User: What surface does this 70-residue minibinder cover on its target, a CBM11 domain-containing protein from a Gammaproteobacteria bacterium?

Target: MIFPDWANADGAVGRIDNVRFVPGVGPIEIYADALAEGWFLWDCCGAATFGEVVDDEDHGNVIELSFGAGGTVTGLQATAGVDASATAGGTLEFEFKEVSPPPDGSQWHVKLESSGAATAVDILMTAGGNPTPNADWQSYSFDLDVEFDALDLSDLKLVLFFPDWANANGAVARIDNVRLVPSQ

Starting binder: MTEREEAMEPFLGKLHRMVHENIGFSEEEAARIVARAVEAVEAEGRPGEELFEHPYRTMRRANAIVAELQ

Backbone model:
């Protein structure tokens, strides 16, 4: 057992001196039951494309993403770029369920963007050996140093989820537990 | 009004709301940010760009301007 600094008691018999618990860098939680402070739902670029918080039978409050025709993306946006550089060498993690499939041949993507146009990384959701989305809840984990190696983690702005950009009409998905997890 | 301008019109209101209501710039500052983003993207020009790509590029430019001002 490691005591925090504030727990180092004066005068205690057999006291532990200079042992302190320094909290490690924890996950950057973006969504867990609710959006983290400083994040909001965003969509582009069709009127019928949007996200909303809904109650899921198995996961409680989750984000549901609905896709219309045309070039469409949805996701989570930060009010100010987040310095996630402490999560380098770690993972992007989320849980995902396909409620209604996109048109035949369309594939799901996840995309991370910094505030600047030069650093955006778009990958298939099956990258890194992750499963093909289906009607069951599935866990996803992407190595930030491998699948997102070009991303500027010092200025994370967007986490986007969408089928093939122009071939998404009618798709519906649910996501939960979106986070960046530092390496251990 | 050009075809691109018509595609952009409903999007510009959404972009303004994002900058004003979600990000937290004043209504007047948000209008200036949106106008700067629109002008910058128009000045860049992109022959052959699909209509839906233009609003997305404008949003990304607005986010870059927001980051510069924050």
């Amino acid at each position: 057992m490691i005591f925090p600094d504030w727990a180092n008691a004066d005068g205690a018999v057999g006291r532990i001196d200079n042992v302190r618990f320094v909290p490690g860098v924890g996950p950057i939680e973006i969504y867990a039951d609710a959006l983290a402070e400083g994040w909001f739902l965003w969509d582009c670029c069709g009127a019928a494309t949007f996200g909303e918080v809904v109650d899921d039978e198995d996961h409680g409050n989750v984000i549901e993403l609905s896709f219309g025709a045309g070039g469409t993306v949805t996701g989570l946006q930060a009010t100010a770029g987040v310095d996630a550089s402490a999560t380098a060498g770690g993972t992007l993690e989320f849980e995902f369920k396909e409620v209604s499939p996109p048109p035949d041949g369309s594939q799901w993507h996840v995309k991370l963007e910094s505030s600047g146009a030069a650093t955006a990384v778009d990958i298939l959701m099956t990258a890194g050996g992750n499963p093909t989305p289906n009607a069951d809840w599935q866990s996803y984990s992407f190595d930030l140093d491998v699948e997102f190696d070009a991303l500027d983690l010092s200025d994370l702005k967007l986490v986007l989820f969408f089928p093939d950009w122009a071939n998404a009409n009618g798709a519906v998905a649910r996501i939960d537990n979106v986070r960046l997890v530092p390496s251990q | 009004m050009t075809e691109r301008e018509e595609a952009m019109e409903p999007f510009l209101g959404k972009l303004h709301r994002m900058v004003h209501e979600n990000i937290g710039f004043s209504e007047e500052e948000a209008a200036r940010i949106v106008a700067r983003a629109v002008e910058a993207v128009e000045a860049e020009g992109r022959p052959g760009e699909e209509l839906f790509e233009h609003p997305y590029r404008t949003m990304r430019r607005a986010n870059a301007i927001v980051a510069e001002l924050q």

Reply: Its first and third helices cover strands bearing the target's Phe40, Trp42 and Glu113, and loops bearing Cys45 and Trp165. All structures and binding outcomes here are computed, not measured. Each mutant is compared with the incumbent, the best design so far.

User: Binder Lys14 touches target Trp42 and forms a salt bridge with Asp43; binder Ile23 touches Phe40. Would ordering K14I with I23Q give me a better binder?

Reply: No, a far worse one is predicted. The binder shifts pose, with Ile14 against target Trp165 and Gln23 against Ala69. Losing a charge pair and a hydrophobic contact may unseat helix 1.

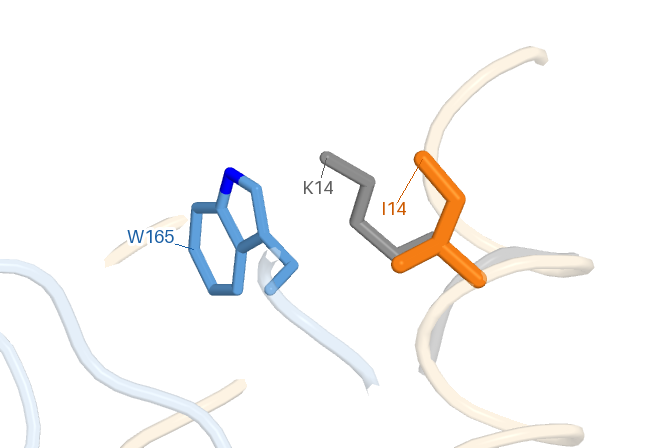
K14I near target Trp165, the old binder overlaid on the new pose, with the old side chain gray, the new orange and the target blue. Each close-up shows one of several predicted models, with close polar atoms joined by dashes; the discussion ignores those that don't recur across predictions.

User: Binder Arg60 forms a salt bridge with target Glu113. Would you expect I23S with R60F to loosen the hold?

Reply: Yes, greatly, and no reliable pose is predicted. Serine offers target Phe40 little surface, and phenylalanine cannot pair with glutamate; either could matter.

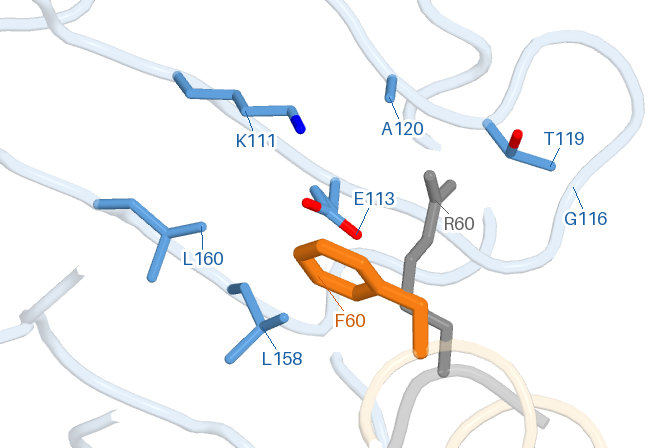
R60F with target Lys111, Glu113 and Leu158.

User: Binder Phe52 rests on target Gly71, Trp165 and Ala166. Would K14R with F52P hurt how it sticks?

Reply: No, likely no real effect. Arg14 retains lysine's contacts and Pro52 still meets Trp165, so the phenyl ring seems dispensable. The incumbent stays.

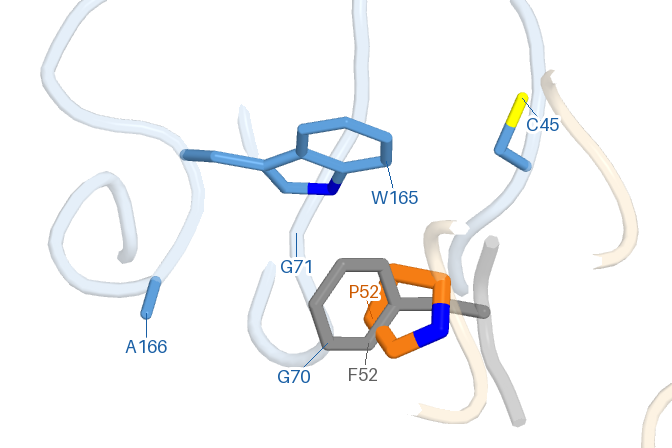
F52P with target Gly71, Trp165 and Ala166.

User: Binder Asn22 touches target Phe40. Binder Tyr56 contacts Val73 and Trp165 and hydrogen-bonds to Lys111 and Glu113. Is the interaction likely to be reinforced by N22H with Y56W?

Reply: No, likely badly undermined, with placement uncertain. Tryptophan is bulkier and lacks tyrosine's hydroxyl, a possible cause, though neither mutation is isolated.

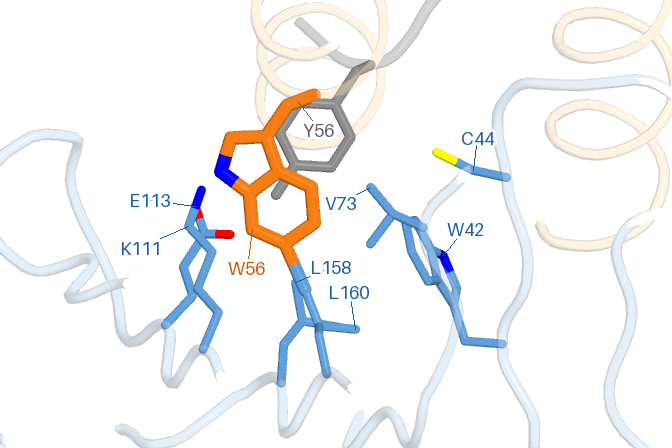
Y56W with target Val73, Lys111 and Glu113.

User: State how Y56R with R60P, replacing both those partners of target Glu113, alters the interaction.

Reply: It is predicted to be greatly diminished, with no settled pose. An aromatic ring is lost, and proline probably disrupts helix 3.

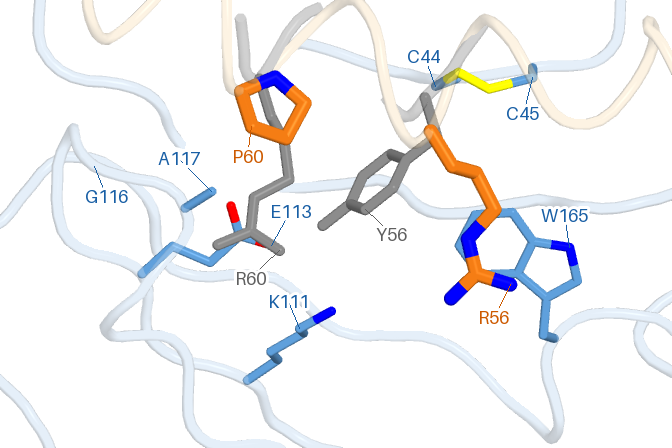
Y56R and R60P overlaid on the incumbent's pose, near target Lys111, Glu113 and Trp165.

User: Is N22W with R60F, changing the contacts with target Phe40 and Glu113, an upgrade or a downgrade?

Reply: A large predicted downgrade, without a trustworthy pose. Both mutants containing R60F fare poorly, which casts suspicion on it, though tryptophan could also crowd Phe40.

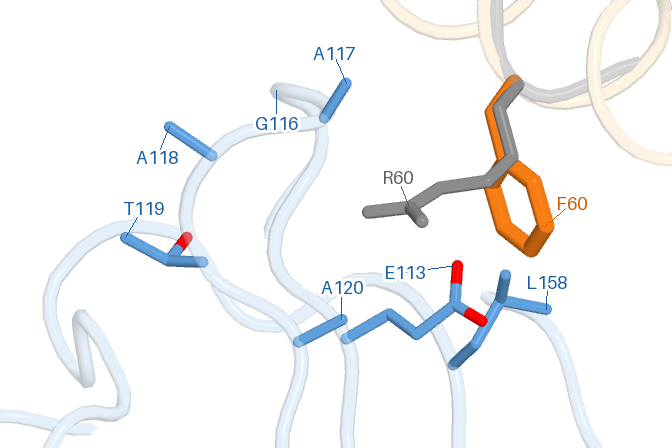
R60F overlaid on the incumbent's pose, near target Glu113, Gly116 and Ala117.

User: Binder Met18 lies against target Phe40 and Trp42. Would ordering M18F with Y56T improve my binder?

Reply: No, it is predicted to be far worse, its position unresolved. Threonine probably cannot span tyrosine's site, and phenylalanine may fit less readily than flexible methionine.

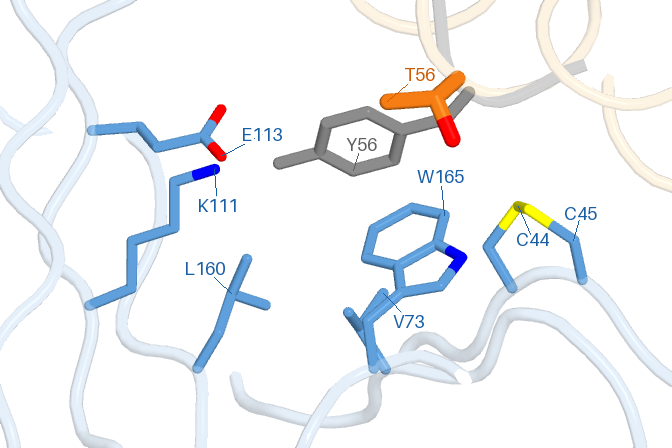
Y56T overlaid on the incumbent's pose, near target Val73, Glu113 and Trp165.

User: Binder Phe11 contacts target Trp42 and Cys44. Would you expect F11S with N22H to loosen the hold?

Reply: Yes, sharply, and no dependable pose emerges in the prediction. Serine may leave a hydrophobic gap; histidine's share is unknown.

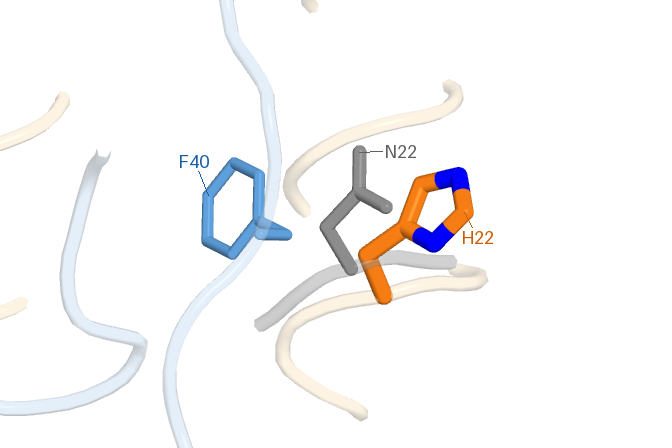
N22H overlaid on the incumbent's pose, beside target Phe40.

User: Would Y56N with R60L, again replacing the partners of target Glu113, hurt binding?

Reply: Yes, it's predicted to hurt badly, leaving the placement in doubt. Asparagine is short and leucine uncharged, so Glu113 may go unpaired.

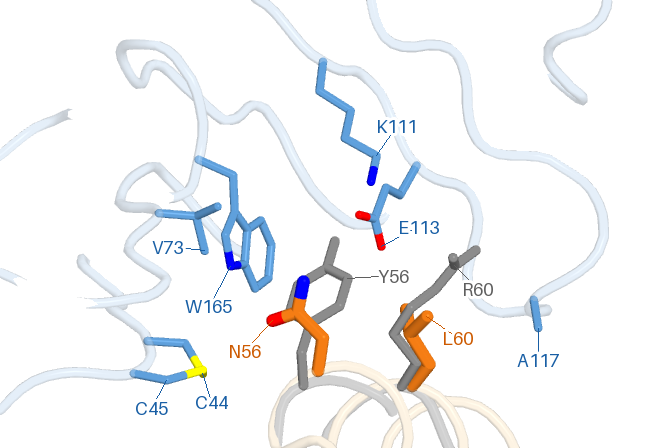
Y56N and R60L overlaid on the incumbent's pose, near target Lys111, Glu113 and Trp165.

User: Binder Gln70 touches target Ala80 and hydrogen-bonds to Thr79's backbone. Is the interaction likely to be reinforced by F52N with Q70F?

Reply: No, likely severely undermined, with no convincing pose. Phenylalanine's side chain cannot make that bond, and polar asparagine may suit target Trp165 less than phenylalanine or proline.

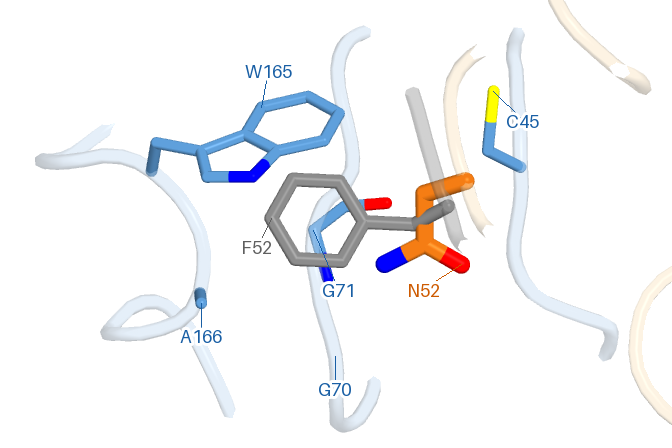
F52N with target Gly71, Trp165 and Ala166.

User: Binder Leu15 only grazes target Trp42. State how L15I with Y56I alters the interaction.

Reply: The prediction has it greatly diminished and the pose uncertain. L15I is chemically mild, so suspicion falls on losing tyrosine's ring and hydroxyl.

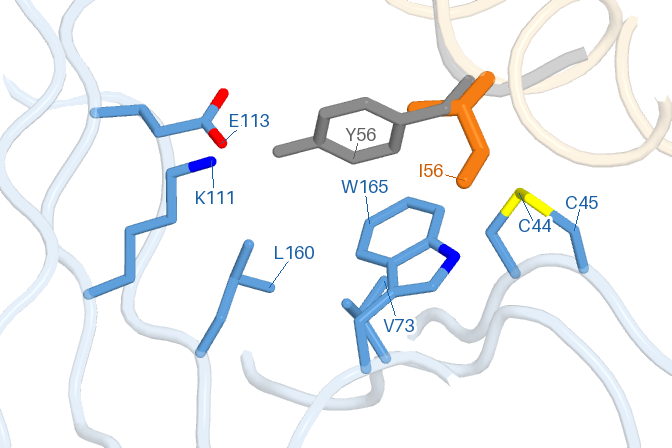
Y56I overlaid on the incumbent's pose, near target Val73, Glu113 and Trp165.

User: Is M18W with N22A, at positions that both touch target Phe40, an upgrade or a downgrade?

Reply: A steep predicted downgrade, with no clear binding arrangement. Tryptophan may crowd the target's rings while alanine gives up contact.

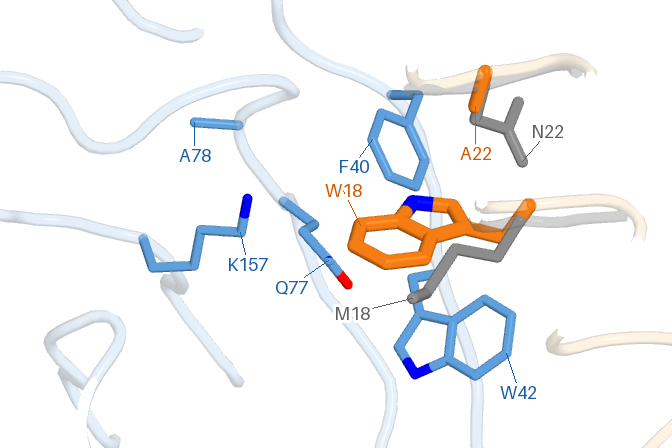
M18W and N22A overlaid on the incumbent's pose, near target Phe40 and Trp42.

User: Binder Met59 contacts target Trp42 and Leu158, and binder Phe52 lies by Trp165. Would ordering F52P with M59Y give me a better binder?

Reply: Yes, a better one is predicted, and both mutations enter the incumbent. Pro52 touches target Gly71, and Tyr59 meets Trp42 and Cys44. Binder Tyr56 gains Trp42, while binder Arg60 trades its salt bridge for contact with Gly116. F52P featured in a neutral mutant, so aromatic packing by Tyr59 is a plausible cause, though not isolated.

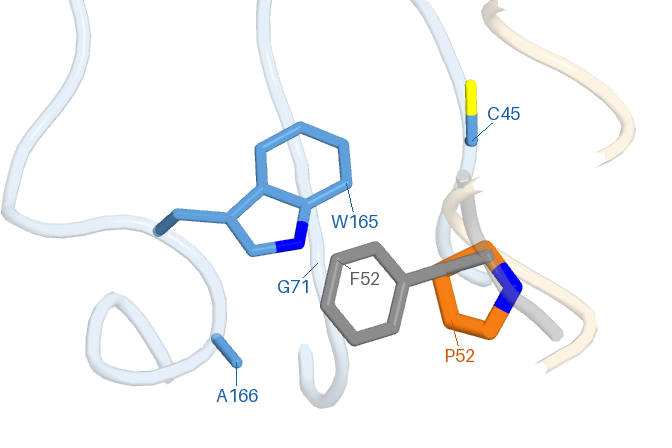
F52P with target Gly71, Trp165 and Ala166.

User: Binder Phe11 now just brushes target Cys44, while binder Lys14 bonds to Asp43's backbone and side chain. Would you expect F11R with K14R to loosen the hold?

Reply: Yes, it is predicted to loosen. Arg11 hydrogen-bonds to target Cys45's backbone, and Arg14 keeps the salt bridge but not the backbone bond. Binder Tyr56 loses Cys45 and binder Arg60 loses Gly116. K14R seemed tolerated earlier, so position 11 may prefer a hydrophobic residue.

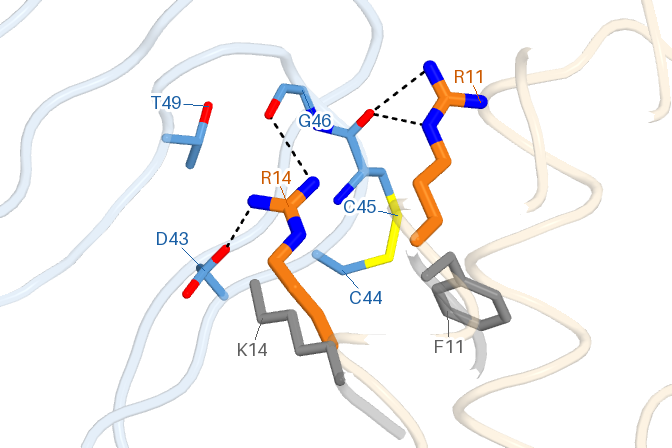
K14R and F11R with target Asp43, Cys44 and Cys45.

User: Binder Pro55 touches target Cys45, and binder Asn22 still touches Phe40. Would N22H with P55M hurt binding?

Reply: No, it should help, by the prediction, and this mutant becomes the incumbent. His22 keeps Phe40 and its backbone hydrogen-bonds to target Thr79; Met55 keeps Cys45. Binder Glu53 gains a hydrogen bond to Trp165 and binder Lys14 regains Trp42, though binder Tyr56 loses Trp42 and Tyr59 loses Cys44. Replacing proline may let helix 3 settle better, but the credit cannot be divided. Histidine's earlier poor showings may reflect its partner mutations or the older background.

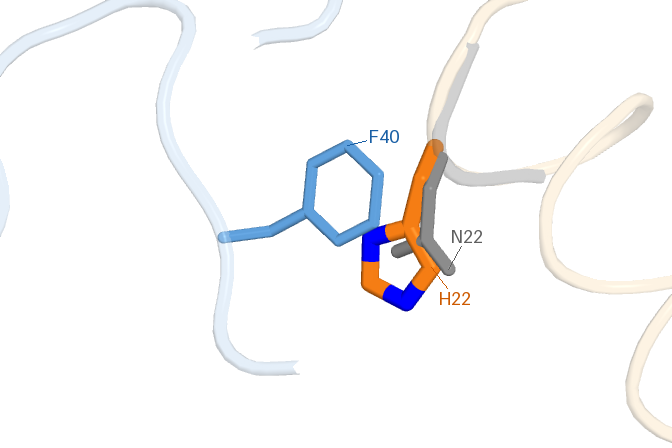
N22H beside target Phe40.

User: Binder Lys14 now touches target Trp42 and bonds with Asp43, while binder Glu39, on helix 2, has no steady target contact. Is the interaction likely to be reinforced by K14R with E39R?

Reply: No, likely left as is, so the incumbent stays. Arg14 only skims Asp43, Arg39 has no lasting contact, and binder Asn63 loses target Lys157. The contacts don't explain why these losses cost so little.

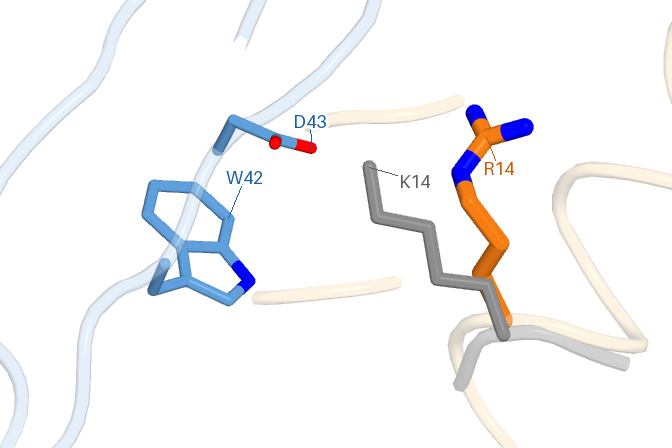
K14R with target Trp42 and Asp43.

User: Which design is best overall?

Reply: The one carrying N22H, F52P, P55M and M59Y, predicted to bind far better than the start, with a confidently modelled interface.

Final binder: MTEREEAMEPFLGKLHRMVHEHIGFSEEEAARIVARAVEAVEAEGRPGEELPEHMYRTYRRANAIVAELQ

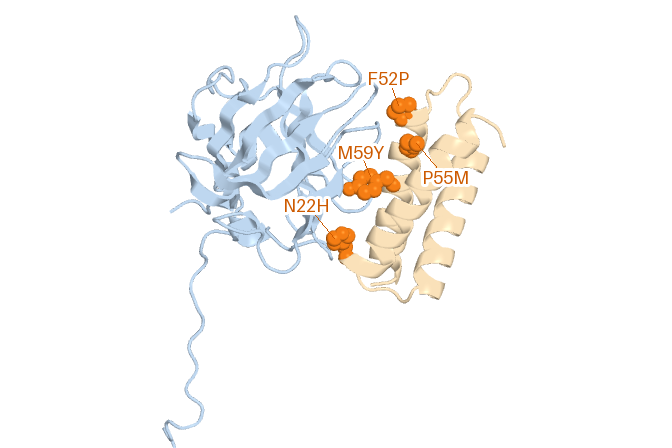
The final complex, target pale blue and binder pale orange, with changed side chains as orange spheres.

User: What does this target want from a binder?

Reply: The predictions favor covering target Phe40 and Trp42 with the binder's Met18, His22, Ile23 and Tyr59, the last also hydrogen-bonding to Trp42 and Gln77. They favor tyrosine at binder position 56, reaching target Val73, Trp165 and Glu113, with Pro52 and Met55 against the nearby loops. Around these, they favor a positive residue at 14 near target Asp43, and polar Glu53, Asn63 and Gln70 for hydrogen bonds.

They disfavor polar residues at binder positions 11 and 23, aromatics at 18, and replacing Tyr56 or Arg60, even though Arg60's salt bridge is absent from the final design. Every mutation comes paired with another, so these single-position preferences remain inferences.